# Tuning a minibinder against a DUF1257 domain-containing protein

The starting design is an 81-residue helical minibinder that lays its first helix across the helices of a DUF1257 domain-containing protein, with its second helix beside a target loop. All complexes here are modeled, and all binding outcomes are predicted rather than measured.

Target sequence: MSHLTHIKTTIKNSVVLDQVLQAMISDELDGILTGAYLEYNNAIQDPFGNSKIAEFVIRRKQNFQGGYDFGFKVTETGEYEFLTRDGSKYDAKEFMQKLLPWYARENTLYSLQSQGFDIESQIEENGQVKIIAGKWA

Starting design: DLEEDRLRAKFFVDFNARLLARAIVRFVNGEIDREEAERRAQRILDKMKQNIDGIPDEEVRRRAIARRERIARQVLAIISQ

This is the structural model for those sequences.
């Protein structure tokens, strides 16, 4: 039926996913999605015009020089599956190799904060940022 | 609820602060010039405010905005040097 490839992920935190995707689009986290834009709760189509509604759709330059769209659709278990078109395997692999480490780092920090740990980023004069995990007093 | 508002607010500030730090590192390393660093910093600070403005609780928003203003002063001072 559909020629969308569905790739399982362990992504569950939509707040973290949203912010990481936006930062990748704005070239603040790797420039792989520069020039794309993010849509919410919108259709992603296969090459035969069949569509699915995904919570996140990344439109990758929908003019004649753009790449294929990517999607993230939540499943029954609360995990997101990654949706991509068949002809984008190389682009999809490269994208996920960039996304997953950023998501994992930020999701870990989010989880520590929800457990009462207070983690702050500090901006130092030499431009380096150190994250120091601490227990909430 | 209030606990969720506090968690989201803290994440919106902290995540975007990490993006600001990355931009400063790029500037210091010569990967981007001062004008580009300022443009990126302003864009990130604007997005941080937009995220905070979406939080329902007024007191949570007010505290997060105060944190944002402190971060903005630090970042822009570094870039302007």
């Amino acid at each position: 039926m559909s020629h969308l490839t569905h790739i399982k992920t362990t992504i569950k935190n939509s707040v973290v996913l949203d912010q990481v995707l936006q930062a990748m689009i704005s070239d603040e986290l790797d420039g792989i999605l520069t020039g794309a834009y993010l849509e919410y709760n919108n259709a992603i189509q296969d090459p035969f015009g069949n569509s699915k509604i995904a919570e996140f759709v990344i439109r990758r330059k929908q003019n004649f020089q753009g790449g294929y769209d990517f999607g993230f659709k939540v499943t029954e278990t609360g995990e997101y599956e990654f949706l991509t078109r068949d002809g984008s395997k190389y682009d999809a692999k490269e994208f996920m190799q960039k996304l997953l480490p950023w998501y994992a780092r930020e999701n870990t920090l989010y989880s520590l904060q929800s457990q009462g740990f207070d983690i702050e980023s500090q901006i130092e004069e030499n431009g380096q940022v150190k994250i120091i995990a601490g227990k909430w007093a | 609820d209030l606990e969720e508002d506090r968690l989201r607010a803290k994440f919106f500030v902290d995540f975007n602060a990490r993006l600001l730090a990355r931009a400063i590192v790029r500037f210091v390393n010569g990967e981007i010039d001062r004008e580009e660093a300022e443009r990126r910093a302003q864009r990130i600070l604007d997005k941080m405010k937009q995220n905070i403005d979406g939080i329902p609780d007024e007191e949570v928003r007010r505290r997060a905005i105060a944190r944002r203003e402190r971060i903005a002063r630090q970042v822009l001072a570094i870039i302007s040097q």

Binder helix 1 presents the hydrophobic L7, F11, F12, F15 and L19, while its R18 forms a salt bridge with target E106. From helix 2, binder R40 and R43 reach the acidic loop containing target D27 and E28. Each round is compared with the working design, the best so far.

## Round 1: L7Y

With L7Y, predicted affinity for the target worsens. The leucine rests against target Y110, Q113 and S114, whereas the tyrosine loses Q113. The pose shifts and binder L19 leaves target E28 and L29, suggesting that the bulkier ring disturbs how the helix sits.

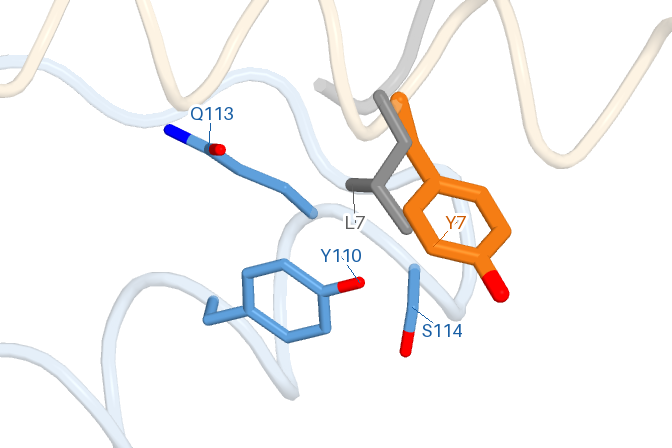
L7Y beside target Y110, Q113 and S114, with the old side chain gray, the new one orange and target residues blue. In every panel, a dashed line is a polar contact in that particular model; only those that persist from model to model count as bonds in the text.

## Round 2: F11I

F11I is predicted to be strongly unfavorable for binding. The phenylalanine nestles among target V15, V16, Q19 and Y110, but the variant cannot be placed reliably. A shorter, branched side chain probably cannot span this site as the ring does.

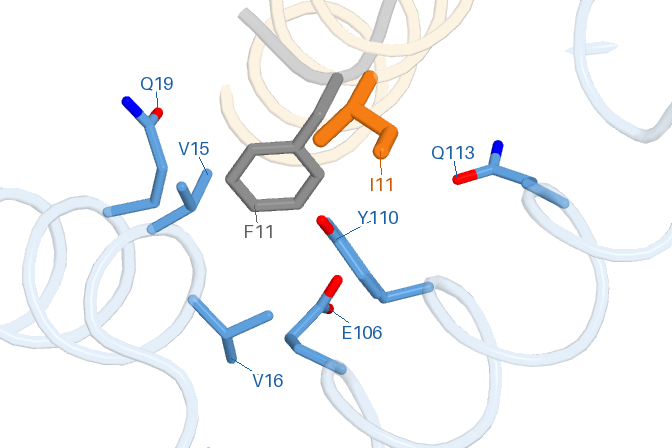
F11I beside target V15, V16, Q19 and Y110.

## Round 3: R18M/R22F/R40Q

Introducing R18M/R22F/R40Q sharply lowers predicted affinity. Binder R18 pairs with target E106, R40 pairs with target D27 and E28, and R22 hydrogen-bonds to the target's E28 backbone. No dependable pose emerges without them, plausibly because this acidic surface needs positive partners.

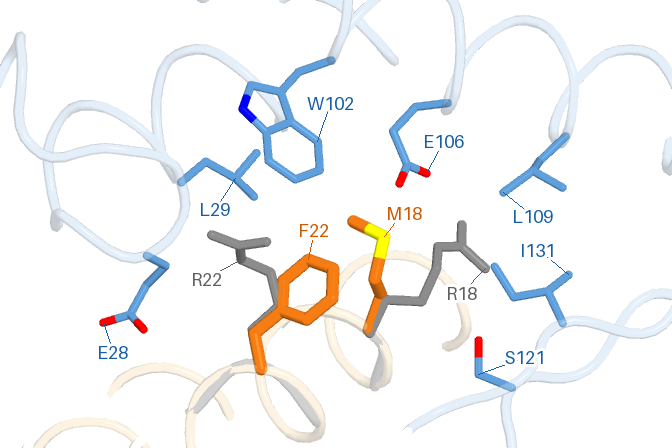
R18M/R22F laid onto the earlier pose, near target E28, W102 and E106.

## Round 4: R22V/R43K

After R22V/R43K, computed affinity is about the same, and the working design stays. The valine gives up contacts with target E28, L29 and W102. The lysine loses a hydrogen bond to the target's S26 backbone but keeps the E28 salt bridge. Binder R22 thus seems dispensable here.

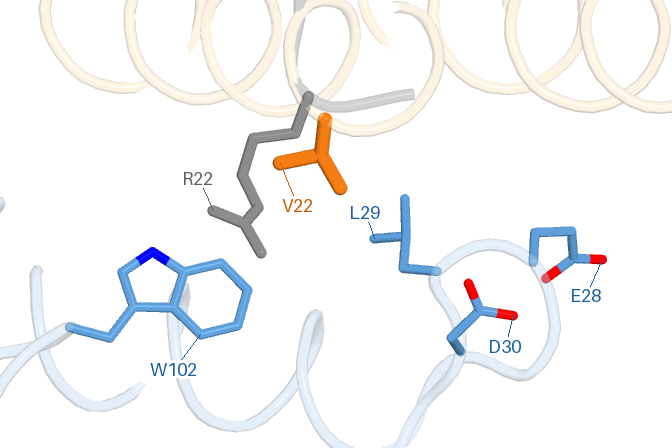
R22V beside target E28, L29, D30 and W102.

## Round 5: R18A/V25I/R40E

According to the prediction, R18A/V25I/R40E binds far worse than the working design. Alanine cannot keep the salt bridge to target E106, and glutamate would face the like-charged target D27 and E28. Binder V25 only grazes target G127 and Q128, so the charge changes are likelier causes, though there is no trustworthy pose to inspect.

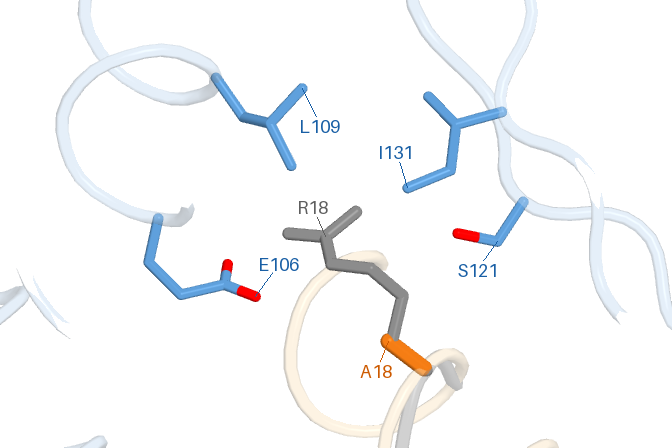
R18A laid onto the earlier pose, near target E106 and L109.

## Round 6: F15Q/L19Y

With F15Q/L19Y, predicted affinity worsens greatly. Binder F15 lies against target Q19, V20, A23 and E106, and binder L19 against target A23, E28 and L29. The variant's placement is uncertain. Glutamine may be too polar for this patch, tyrosine too large, or both.

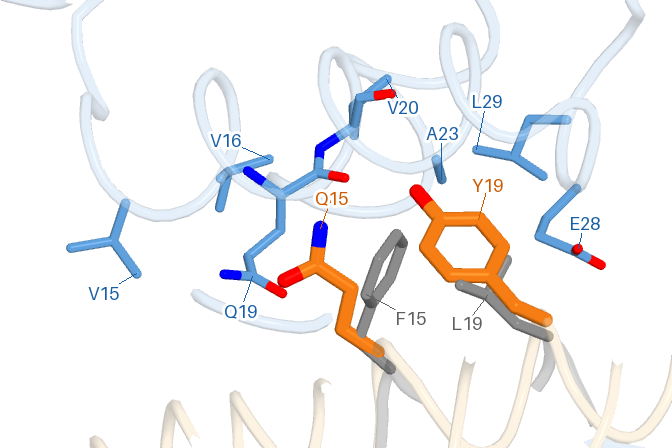
F15Q/L19Y laid onto the earlier pose, near target Q19, V20, A23 and L29.

## Round 7: D14Y/F15K/L19V

D14Y/F15K/L19V is computed to be highly unfavorable for binding. It replaces the aspartate that hydrogen-bonds to target Q113, puts a charge where a ring meets target V20 and A23, and shortens the side chain reaching target L29. No clear binding mode results, and any of these could contribute.

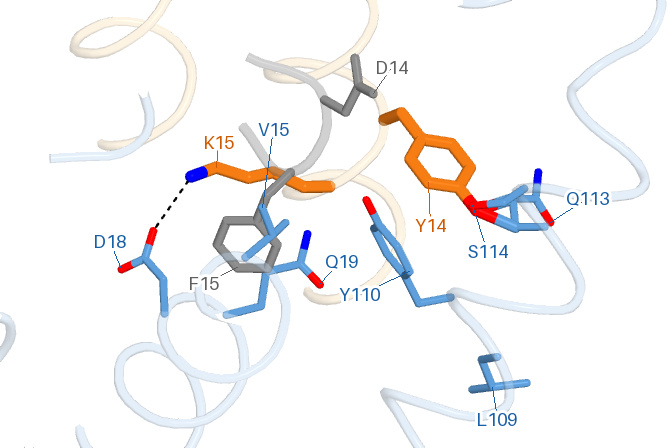
D14Y/F15K near target Q19, Y110 and Q113.

## Round 8: A21V/R26V

Introducing A21V/R26V lowers the expected affinity. Binder position 21 trades target V129 for I123, and position 26 loses its faint contact with target D27 and E28. Binder R22 gains a salt bridge to target D27, but binder L19 leaves target E28 and L29, which may cost more.

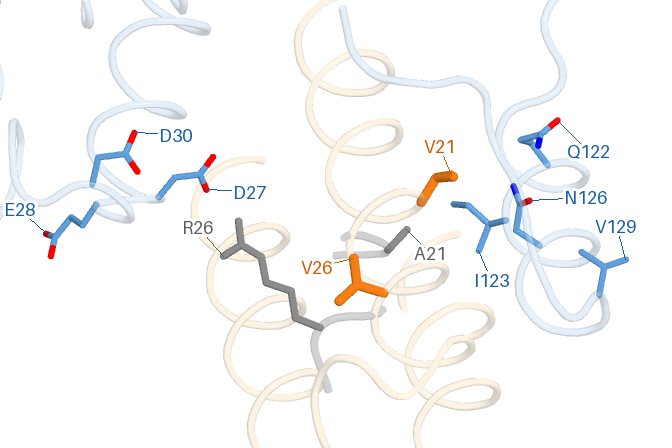
A21V/R26V near target D27, E28, I123 and V129.

## Round 9: F11K/R67K

After F11K/R67K, predicted affinity is far lower. Binder R67 has no stable target contact, whereas F11 covers target V15, V16, Q19 and Y110. The variant lacks a reliable pose, and round 2 makes the lost ring the main suspect.

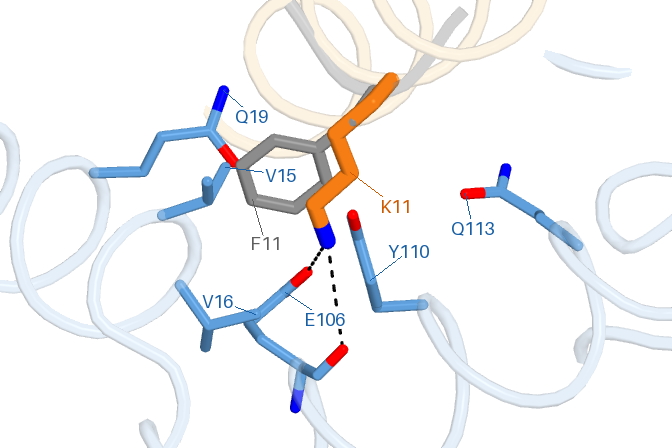
F11K beside target V15, V16, Q19 and Y110.

## Round 10: K47R/R67K

The K47R/R67K variant is predicted to bind better and becomes the working design. Binder K47 only skims target Q22 and A23, but the longer arginine settles against Q22 and forms a salt bridge with target E28. On helix 3, the new K67 hydrogen-bonds to the target's W136 backbone and touches A137. Either gain could explain the result.

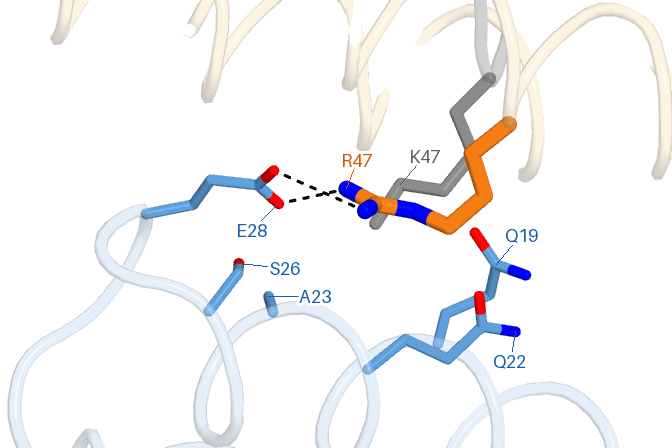
K47R beside target Q22, A23, S26 and E28.

## Round 11: R8L/K10Y/I24V

With R8L/K10Y/I24V, modeled affinity worsens. The leucine gains packing against target V15 and the tyrosine keeps contact with target Q113, but the shorter valine scarcely reaches target I132. Binder N16 also loses a hydrogen bond to target Q19, and binder L20 leaves target W136. These losses may outweigh the gains.

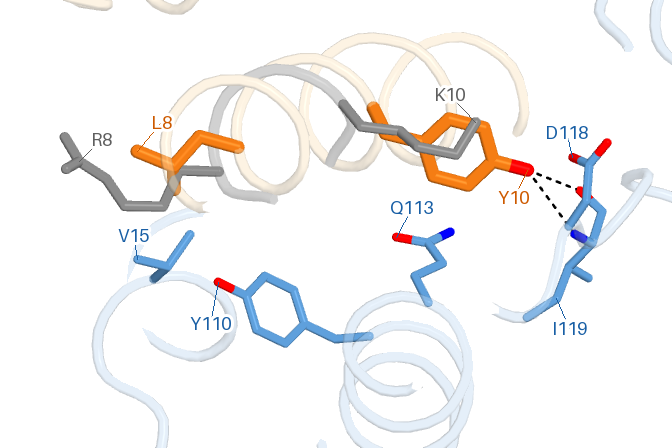
R8L/K10Y near target V15, Y110, Q113 and D118.

## Round 12: N16H/V75A/I78L

N16H/V75A/I78L is predicted to favor binding and is carried forward. Histidine keeps the hydrogen bond to target Q19, alanine still touches target W136, and binder position 78 has no steady partner before or after. Binder Q74 newly meets W136, but the contacts do not clearly explain the gain.

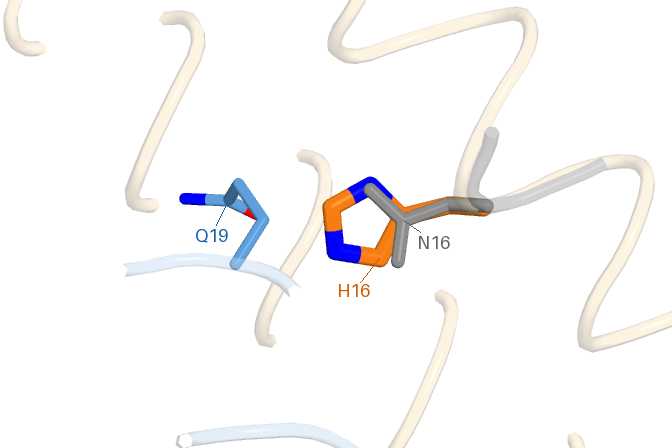
N16H beside target Q19.

## Round 13: L20I/R47A

Introducing L20I/R47A greatly lowers predicted affinity. Isoleucine preserves contact with target W136, while alanine gives up the arginine's packing against target Q22, hydrogen bond to S26 and salt bridge with E28. Binder L19 also moves off target A23, E28 and L29. The missing arginine is the likelier cause, although it is not tested alone.

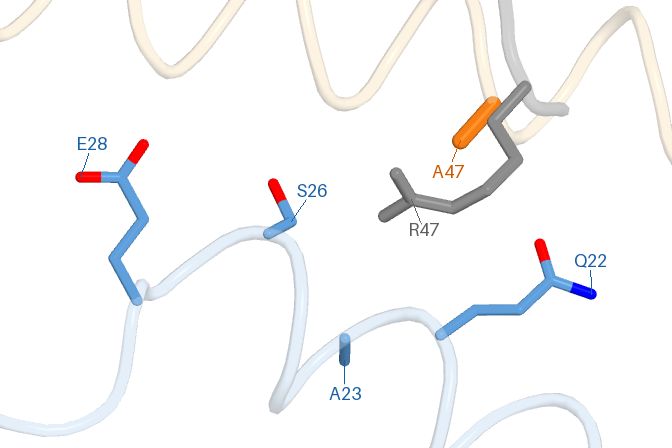
R47A beside target Q22, S26 and E28.

## Round 14: F12L

After F12L, expected affinity is about the same, and the working design keeps F12. Leucine holds target Q19 but loses V15, while other contacts rearrange. A ring appears less important here than at neighboring binder position 11.

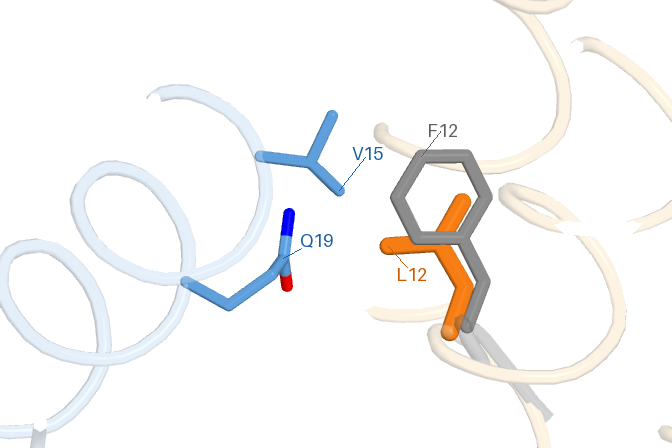
F12L beside target V15 and Q19.

## Round 15: F11K/V25L

According to the prediction, F11K/V25L binds far worse than the working design. Binder F11 now contacts target E106 as well as V15, V16, Q19 and Y110, and binder V25 rests on target Q128 and V129. The variant has no convincing pose. The leucine may contribute, but losing F11 again accompanies a large drop.

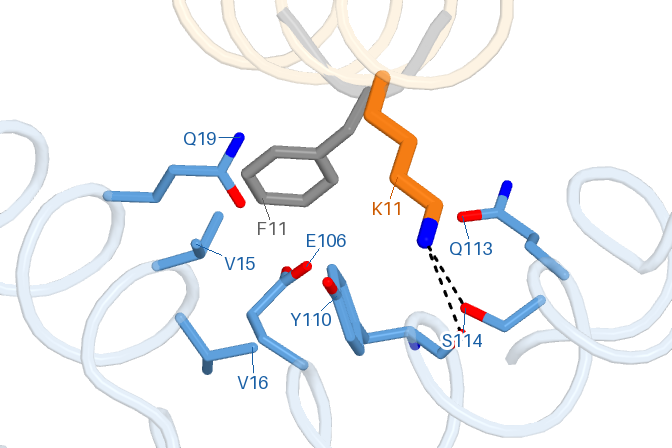
F11K beside target V15, V16, E106 and Y110.

## Round 16: V28R

With V28R, predicted affinity improves, and the mutation is kept. The valine has no lasting target contact, and the arginine only brushes target Q128. The pose shifts, however, so that target W136 leaves binder A17 and L20 for A9, K10 and V13, while binder H16 loses its bond to target Q19. The benefit is probably indirect, since the arginine's own contact explains little.

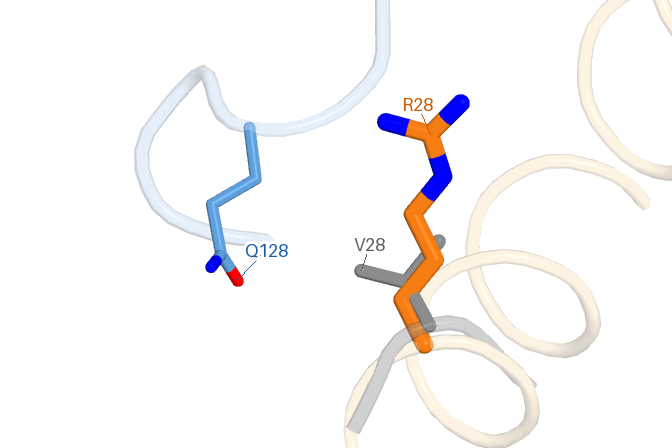
V28R near target Q128, with the old binder laid onto the new pose.

## The final design

The best design carries N16H/V28R/K47R/R67K/V75A/I78L. It is predicted to bind far better than the start, with a confidently modeled interface.

Final sequence: DLEEDRLRAKFFVDFHARLLARAIVRFRNGEIDREEAERRAQRILDRMKQNIDGIPDEEVRRRAIAKRERIARQALALISQ

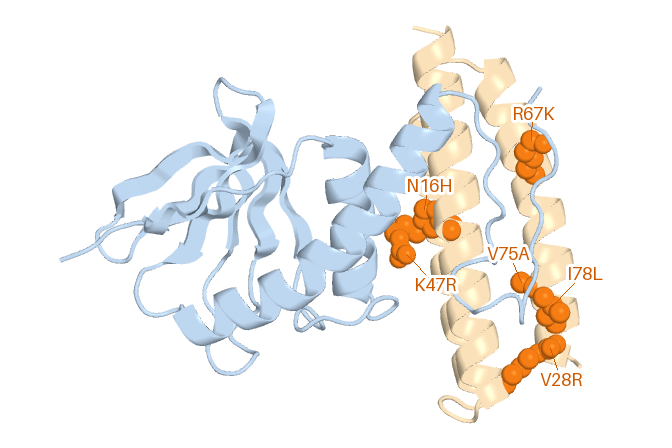
The final complex, with the target pale blue, the binder pale orange and side chains that differ from the start as orange spheres.

## What this target wants from a binder

The predictions favor a hydrophobic stripe along binder helix 1. The clearest preference is an aromatic ring at position 11, between target V15, V16 and Y110. Leucine suits position 7 better than tyrosine, while position 12 accepts phenylalanine or leucine. Binder F15 and L19, facing target V20, A23 and L29, also look worth keeping, though they are only changed together.

Beside this stripe, the predictions favor positive side chains: binder R18 for target E106, R40 for target D27, and R47 for target E28. This evidence also comes from combined mutations. Binder R22 and R43 tolerate a joint change to valine and lysine.

The favored designs also engage the target's C-terminal stretch. In the final model, binder K67 and Q74 hydrogen-bond to its backbone, and helices 1 and 3 both contact target W136. Arginine at binder position 28 is favored, perhaps through its effect on the pose.

The changes to avoid, as predicted, are replacing F11, making binder position 15 polar, and stripping or reversing the positive charges that face the target's acidic residues.